# A nanobody against a DUF427 protein, one substitution at a time

An arginine, its positive charge carried at the end of a long side chain, marked the site on this target, a DUF427 domain-containing protein from Gammaproteobacteria (the sequence may cover only one domain). Around it lay loops, strands and a helical stretch bearing charged, aromatic and small residues. The binder was a nanobody of 121 residues. None of these nanobodies was made or assayed, so every structure and every effect on binding is a prediction.

Target sequence: MSHLCIRLINSDELLVSADAGQVQQIEGNYYIHPDCIDKDKFETSDRIYNCPVKGTSYWVDVKTKRGYLNDICWVYPDPLPDYRHIAGWYGFYPEQRKYEIEI

Starting nanobody: QVQLQESGGGLVQAGGSLRLSCAASGTLSNIYSMGWYRQAPGKEREFVAAIYSDGGTLYADSVKGRFTISRDNAKNTVYLQMNSLKPEDTAVYYCAVSKYTSSGKSLDTYWGQGTQVTVSS

The predicted pose of the binder on its target:
């Protein structure tokens, strides 16, 4: 792949644009480098998920032109050692009713 | 709030060695990792090596056994010793620092300007 886009469902609003070097696919999910994340739109919440193999992640919300969406992606700021390659990267499910991933 | 100055790039024959340095300055608290990426013409930027706050290291498969990352904490400087260099190592090498945000819930990445490494055959 050369480029990945994540677009709000049924919309022309682009949420994420990343080059192949800014994307990792781990266990089916897409992890996006933090440089591709607009921090004025994406807001890391206090809601957590404790993964037994990756550590603690935080759910991330996004402000869109059509409203505020909770839990659009997640981030591990300090994952367990085997997953340090995704530290600070934003994870997205490959299929989600709120967006489409275009490759 | 973090400034990175790279040095040590240049032209070297295949099989040779270079040592890259990256001096960090500015606000240096809460650093998660320091490391190196590279970008060859016509290719995307790729990971090379990182050293973490606990001293652990990570290397891309393409450089394992040939490159060694190290850190001098007193100088806030990270080094990349590159041995057994090959033409495919030719790239611009970028220093990168990952630092916790103020909330501690995510990381920000800071980049140097890059230093050219050219390996002739």
């Amino acid at each position: 792949m050369s480029h990945l886009c994540i677009r709000l469902i049924n919309s022309d609003e682009l949420l994420v644009s990343a080059d192949a070097g800014q994307v990792q696919q781990i266990e089916g999910n897409y992890y996006i480098h933090p440089d591709c994340i607009d921090k004025d739109k994406f807001e890391t919440s206090d809601r957590i998920y404790n993964c037994p193999v990756k550590g603690t992640s935080y759910w991330v919300d996004v402000k869109t032109k059509r409203g505020y969406l909770n839990d659009i992606c997640w981030v591990y700021p300090d994952p367990l050692p085997d997953y340090r390659h995704i530290a600070g990267w934003y994870g997205f499910y490959p299929e989600q009713r709120k967006y489409e991933i275009e490759i | 709030q973090v400034q990175l100055q790279e040095s040590g790039g240049g032209l070297v024959q295949a099989g040779g060695s270079l040592r890259l340095s990256c001096a960090a300055s500015g606000t240096l608290s809460n650093i998660y990792s320091m490391g190196w990426y590279r970008q060859a013409p016509g290719k995307e930027r790729e990971f090379v090596a990182a050293i973490y706050s606990d001293g652990g290291t990570l290397y891309a498969d393409s450089v394992k056994g040939r490159f060694t990352i190290s850190r001098d904490n007193a100088k806030n400087t990270v080094y990349l010793q590159m041995n057994s260099l090959k033409p495919e190592d030719t790239a611009v090498y970028y220093c990168a620092v990952s630092k916790y945000t103020s909330s501690g819930k995510s990381l920000d990445t800071y980049w140097g300007q890059g230093t050219q490494v050219t390996v002739s055959s």

Numbering runs sequentially along each chain and follows no antibody scheme. In the starting model, the nanobody met the target through all three complementarity-determining loops (CDR1, CDR2 and CDR3) and through the framework, where its Glu44 rested on target Ala20 and its Trp111 hydrogen-bonded to target Asp35. Each mutant was built from, and compared with, the best design up to that point, called the baseline.

## 1. Lys105Leu

Introducing Lys105Leu was predicted to make binding far weaker. In the baseline, this CDR3 lysine lay against target Thr44 and Tyr58 and formed a salt bridge with target Asp46. The mutant gave no reliable model of the complex. Leucine offers hydrocarbon for packing but no charge, so the lost salt bridge was a likely cause.

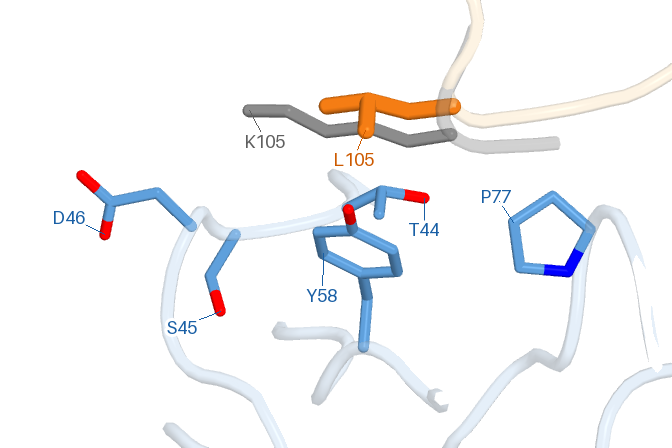
Lys105Leu beside target Thr44, Asp46 and Tyr58, with the old side chain in gray, the new one in orange and target residues in blue. Only one of the repeated predictions is pictured each time, with dashes for its possible hydrogen bonds; the text follows the consensus of the predictions, so the two can differ.

## 2. Tyr100Asp

For Tyr100Asp, the forecast was a steep fall in binding. The CDR3 tyrosine had rested on Pro77 and Asp78 in a target loop, and with aspartate no bound arrangement could be trusted. The substitution removed a ring and probably brought a negative charge near Asp78, and either could have been costly.

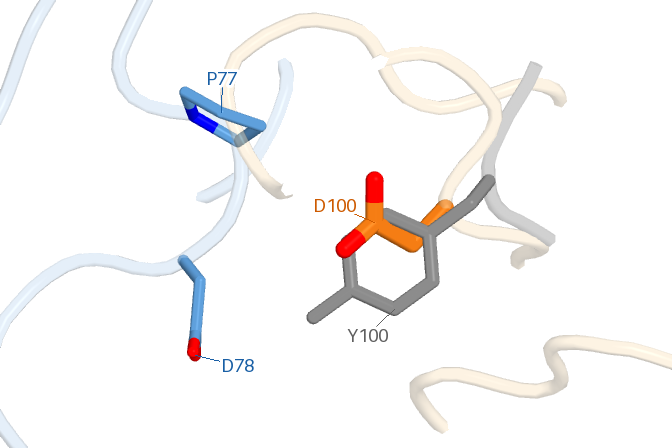
Tyr100Asp laid onto the baseline pose, with target Pro77 and Asp78.

## 3. Lys105Gly

Of the baseline and the Lys105Gly mutant, the baseline was by far the better predicted binder. Glycine left nothing to pack against target Thr44 and Tyr58 or to pair with target Asp46, and the binder's placement became uncertain. Added backbone flexibility may also have loosened CDR3.

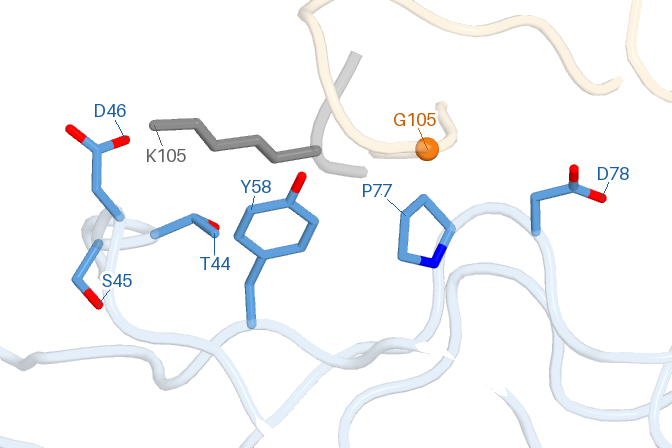
Lys105Gly laid onto the baseline pose, with target Thr44, Asp46 and Tyr58.

## 4. Ser106Val

Following Ser106Val, the nanobody was expected to bind much more weakly. This CDR3 serine had only grazed target Val75, Pro77 and Tyr90, yet the mutant had no dependable bound structure. Such light contacts did not explain the loss, although valine may have been too nonpolar for the spot.

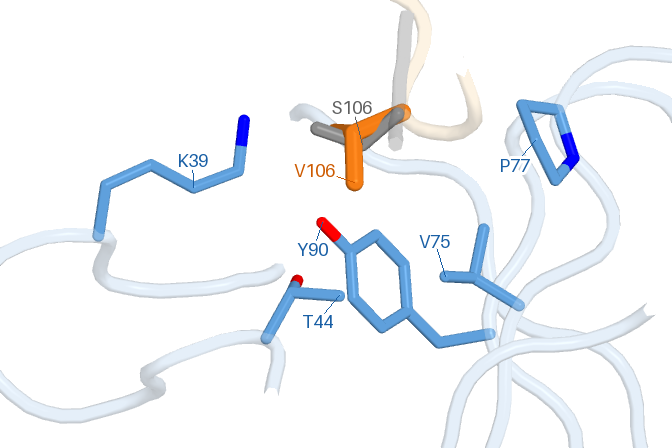
Ser106Val laid onto the baseline pose, with target Val75, Pro77 and Tyr90.

## 5. Lys105Gln

The binder bearing Lys105Gln was predicted to engage the target far less tightly than the baseline did. Glutamine is fairly long and can donate hydrogen bonds, but it cannot form a salt bridge with target Asp46. No convincing complex emerged, suggesting that polarity could not replace the lysine's charge and reach.

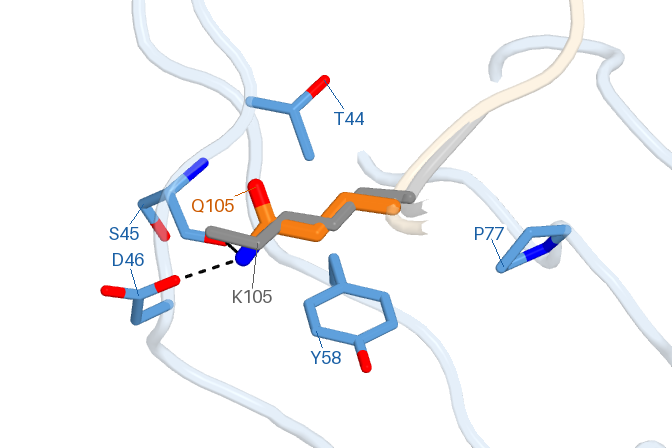
Lys105Gln with target Thr44, Asp46 and Tyr58.

## 6. Tyr100Glu

Putting Tyr100Glu into the nanobody was expected to weaken binding greatly. The tyrosine's packing on target Pro77 and Asp78 gave way to an unreliable model. Glutamate reaches farther than aspartate but did no better, pointing to their shared negative charge or the missing ring.

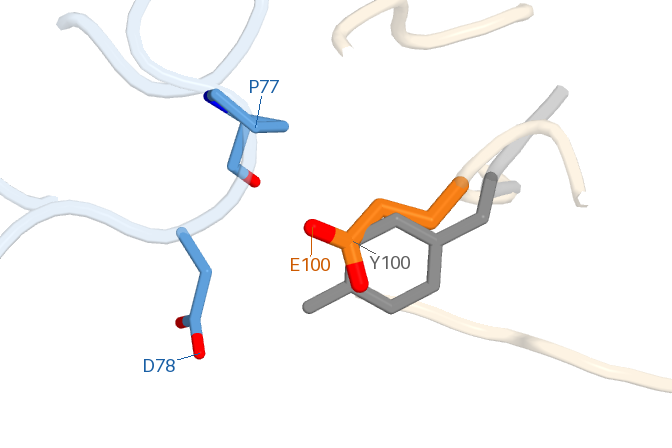
Tyr100Glu laid onto the baseline pose, with target Pro77 and Asp78.

## 7. Ser106Leu

The prediction for Ser106Leu was that binding dropped sharply. Leucine could in principle have tightened the serine's loose contact with target Val75, Pro77 and Tyr90, but the mutant could not be placed with confidence. Together with valine, it suggested that branched hydrocarbon was a poor match here.

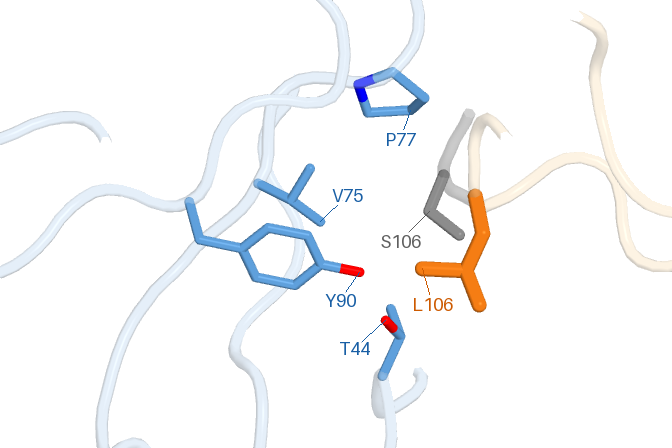
Ser106Leu with target Thr44, Val75, Pro77 and Tyr90.

## 8. Tyr100His

Between the baseline and the Tyr100His mutant, the better predicted binder was the mutant. Histidine gave up the tyrosine's packing on target Asp78, but stayed against target Pro77 and hydrogen-bonded to its backbone. A compact ring with a hydrogen-bond donor apparently suited this loop, as the acidic side chains had not. The gain came even though binder Glu44 now lay close to the like-charged target Asp19. This mutant became the baseline.

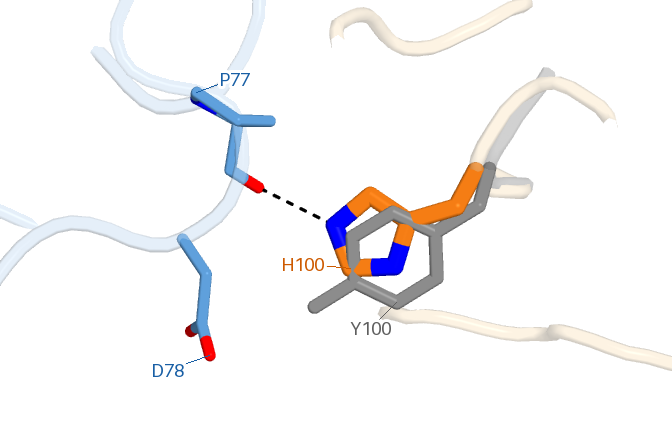
Tyr100His with target Pro77 and Asp78.

## 9. Lys105Ser

After Lys105Ser, the nanobody was computed to bind much more weakly. Serine is too short to reproduce the lysine's packing on target Thr44 and Tyr58, and no trustworthy complex resulted. Like leucine, glycine and glutamine, it lacked a positive charge for target Asp46, the simplest explanation for all these losses.

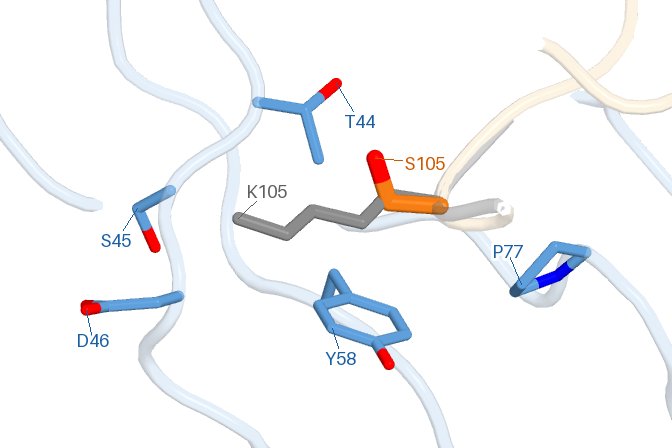
Lys105Ser with target Thr44, Asp46 and Tyr58.

## 10. Leu58Tyr

The binder carrying Leu58Tyr was predicted to hold the target less tightly than the baseline did. Both leucine and tyrosine at this CDR2 position packed against target His85, and in the mutant, binder Leu107 also reached target Pro77. These contacts did not account for the decline. Leucine was retained.

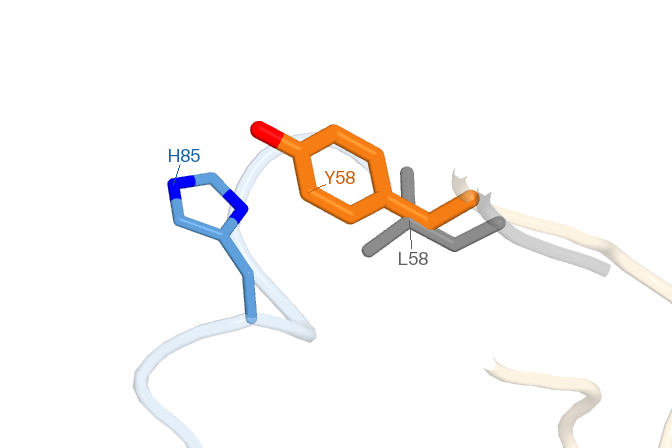
Leu58Tyr with target His85.

## 11. Thr109Phe

Adding Thr109Phe was expected to make binding far tighter. The CDR3 threonine had packed on target His33, whereas phenylalanine covered both His33 and the adjacent Pro34. Histidine and proline rings are good partners for an aromatic face, so the broader packing plausibly drove the gain. Elsewhere, binder Tyr32 acquired a hydrogen bond to target Asp78, and binder Glu44 came to rest on target Gly21. The mutant became the baseline.

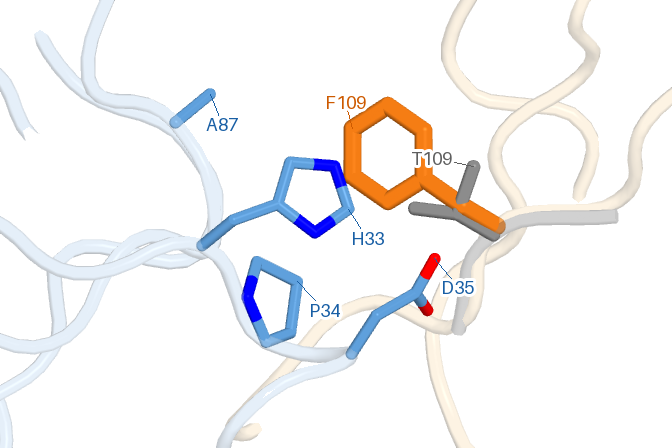
Thr109Phe with target His33, Pro34, Asp35 and Ala87.

## 12. Tyr32Ile

For Tyr32Ile, the computed outcome was a large drop in binding. The CDR1 tyrosine had packed on target Asp78 and Ala87 and hydrogen-bonded to Asp78. Isoleucine, shorter and without a hydroxyl, kept no lasting contact with the target. The nanobody shifted, and its His100 lost the hydrogen bond to target Pro77, suggesting that the tyrosine had helped to seat CDR3 as well.

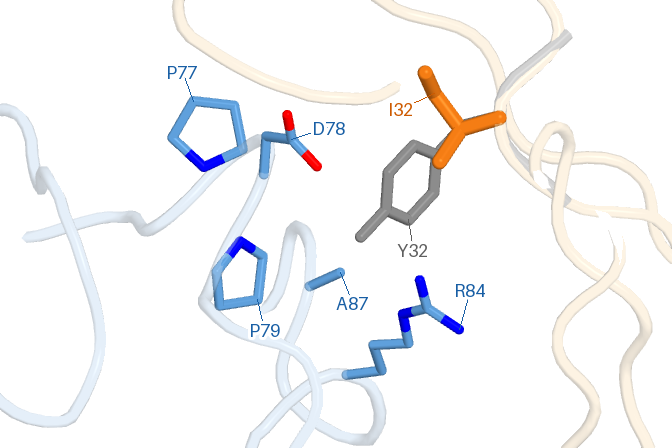
Tyr32Ile with target Pro77, Asp78 and Ala87.

## 13. Tyr52Phe

Of the baseline and the Tyr52Phe mutant, neither was clearly the better predicted binder. Either ring at this CDR2 position lay against target Arg84. Aromatic faces pair well with arginine, and the hydroxyl seemed to add little. The baseline kept its tyrosine.

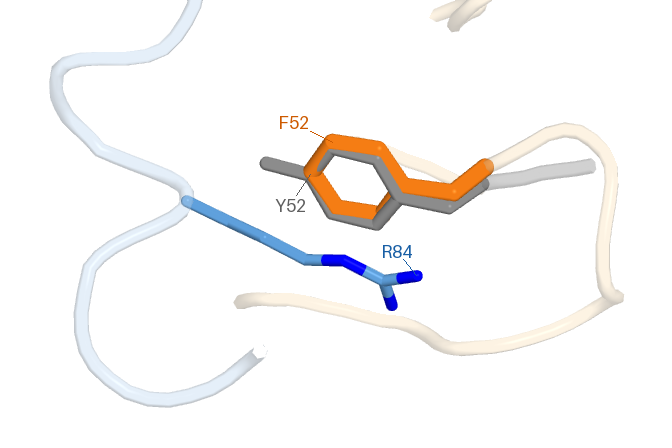
Tyr52Phe with target Arg84.

## 14. Asp54Asn

Following Asp54Asn, the nanobody was predicted to bind far more weakly. The CDR2 aspartate had formed a salt bridge with target Arg84, and the mutant yielded no credible complex. Because asparagine is nearly the same size and shape, the missing charge was the likely cause.

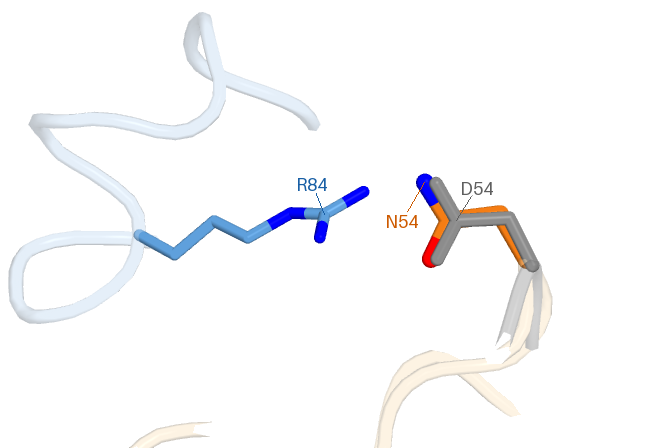
Asp54Asn laid onto the baseline pose, with target Arg84.

## 15. Ser106Asp

The binder bearing Ser106Asp was expected to engage the target more tightly than the baseline did. Serine had merely brushed target Lys39, Val75, Pro77 and Tyr90. Aspartate packed against target Thr44 and hydrogen-bonded to both Thr44 and Tyr90, while binder Lys105 gained a hydrogen bond to the backbone of target Thr44. The spot thus appeared to favor a hydrogen-bond acceptor, which would also explain the losses with valine and leucine in the starting design. The mutant became the baseline.

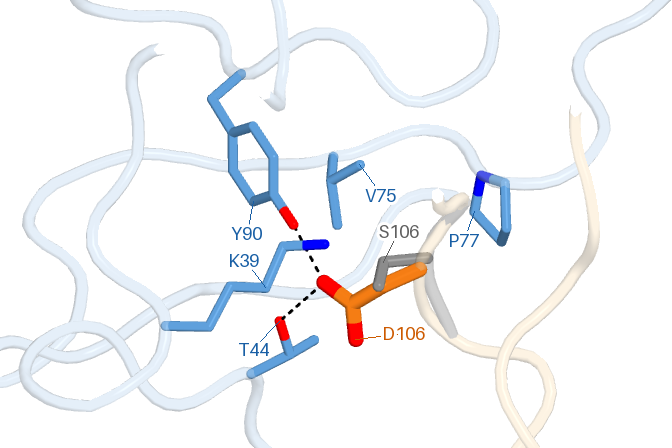
Ser106Asp with target Lys39, Thr44, Val75, Pro77 and Tyr90.

## 16. Leu107Ile

Introducing Leu107Ile was predicted to leave binding about the same. Like leucine, isoleucine at this CDR3 position packed on target Ala87 and Gly88. It also reached target Pro77 and made a backbone hydrogen bond to target Lys39, but the added contacts brought no clear advantage. Leucine was kept.

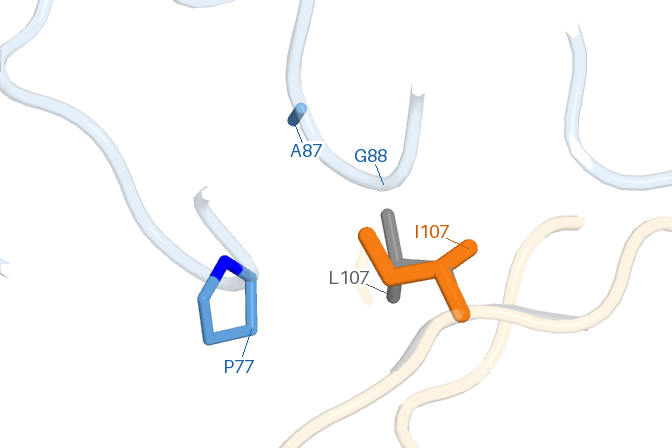
Leu107Ile with target Pro77, Ala87 and Gly88.

## The resulting design

The best design carried Tyr100His, Thr109Phe and Ser106Asp, all in CDR3. It was predicted to bind far better than the starting nanobody, and its interface was modelled with confidence.

Final nanobody: QVQLQESGGGLVQAGGSLRLSCAASGTLSNIYSMGWYRQAPGKEREFVAAIYSDGGTLYADSVKGRFTISRDNAKNTVYLQMNSLKPEDTAVYYCAVSKHTSSGKDLDFYWGQGTQVTVSS

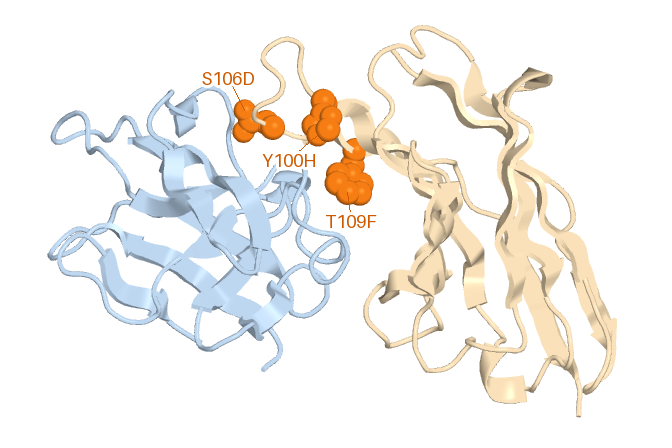
The final complex, with the target in pale blue, the nanobody in pale orange and the side chains that differ from the start as orange spheres.

## What the target wanted from a binder

The predictions favored keeping opposite charges paired, with binder Lys105 against target Asp46 and binder Asp54 against target Arg84. Every neutral replacement tried at these positions brought a large predicted loss. Binder Asp108 also paired with target Lys39, and binder Trp111 with target Asp35, but neither was varied.

Rings were favored along the target's loops: binder Tyr32 at target Asp78 and Ala87, binder His100 at target Pro77, and binder Phe109 over target His33 and Pro34. At binder position 106, the preference was for aspartate, which could accept hydrogen bonds from target Thr44 and Tyr90. There was some latitude at binder position 52, where tyrosine and phenylalanine served about equally, and at 107, where leucine and isoleucine did.

Besides breaking the tested salt bridges, the predictions argued against acidic side chains at binder position 100, valine or leucine at 106, isoleucine at 32 and, less strongly, tyrosine at 58.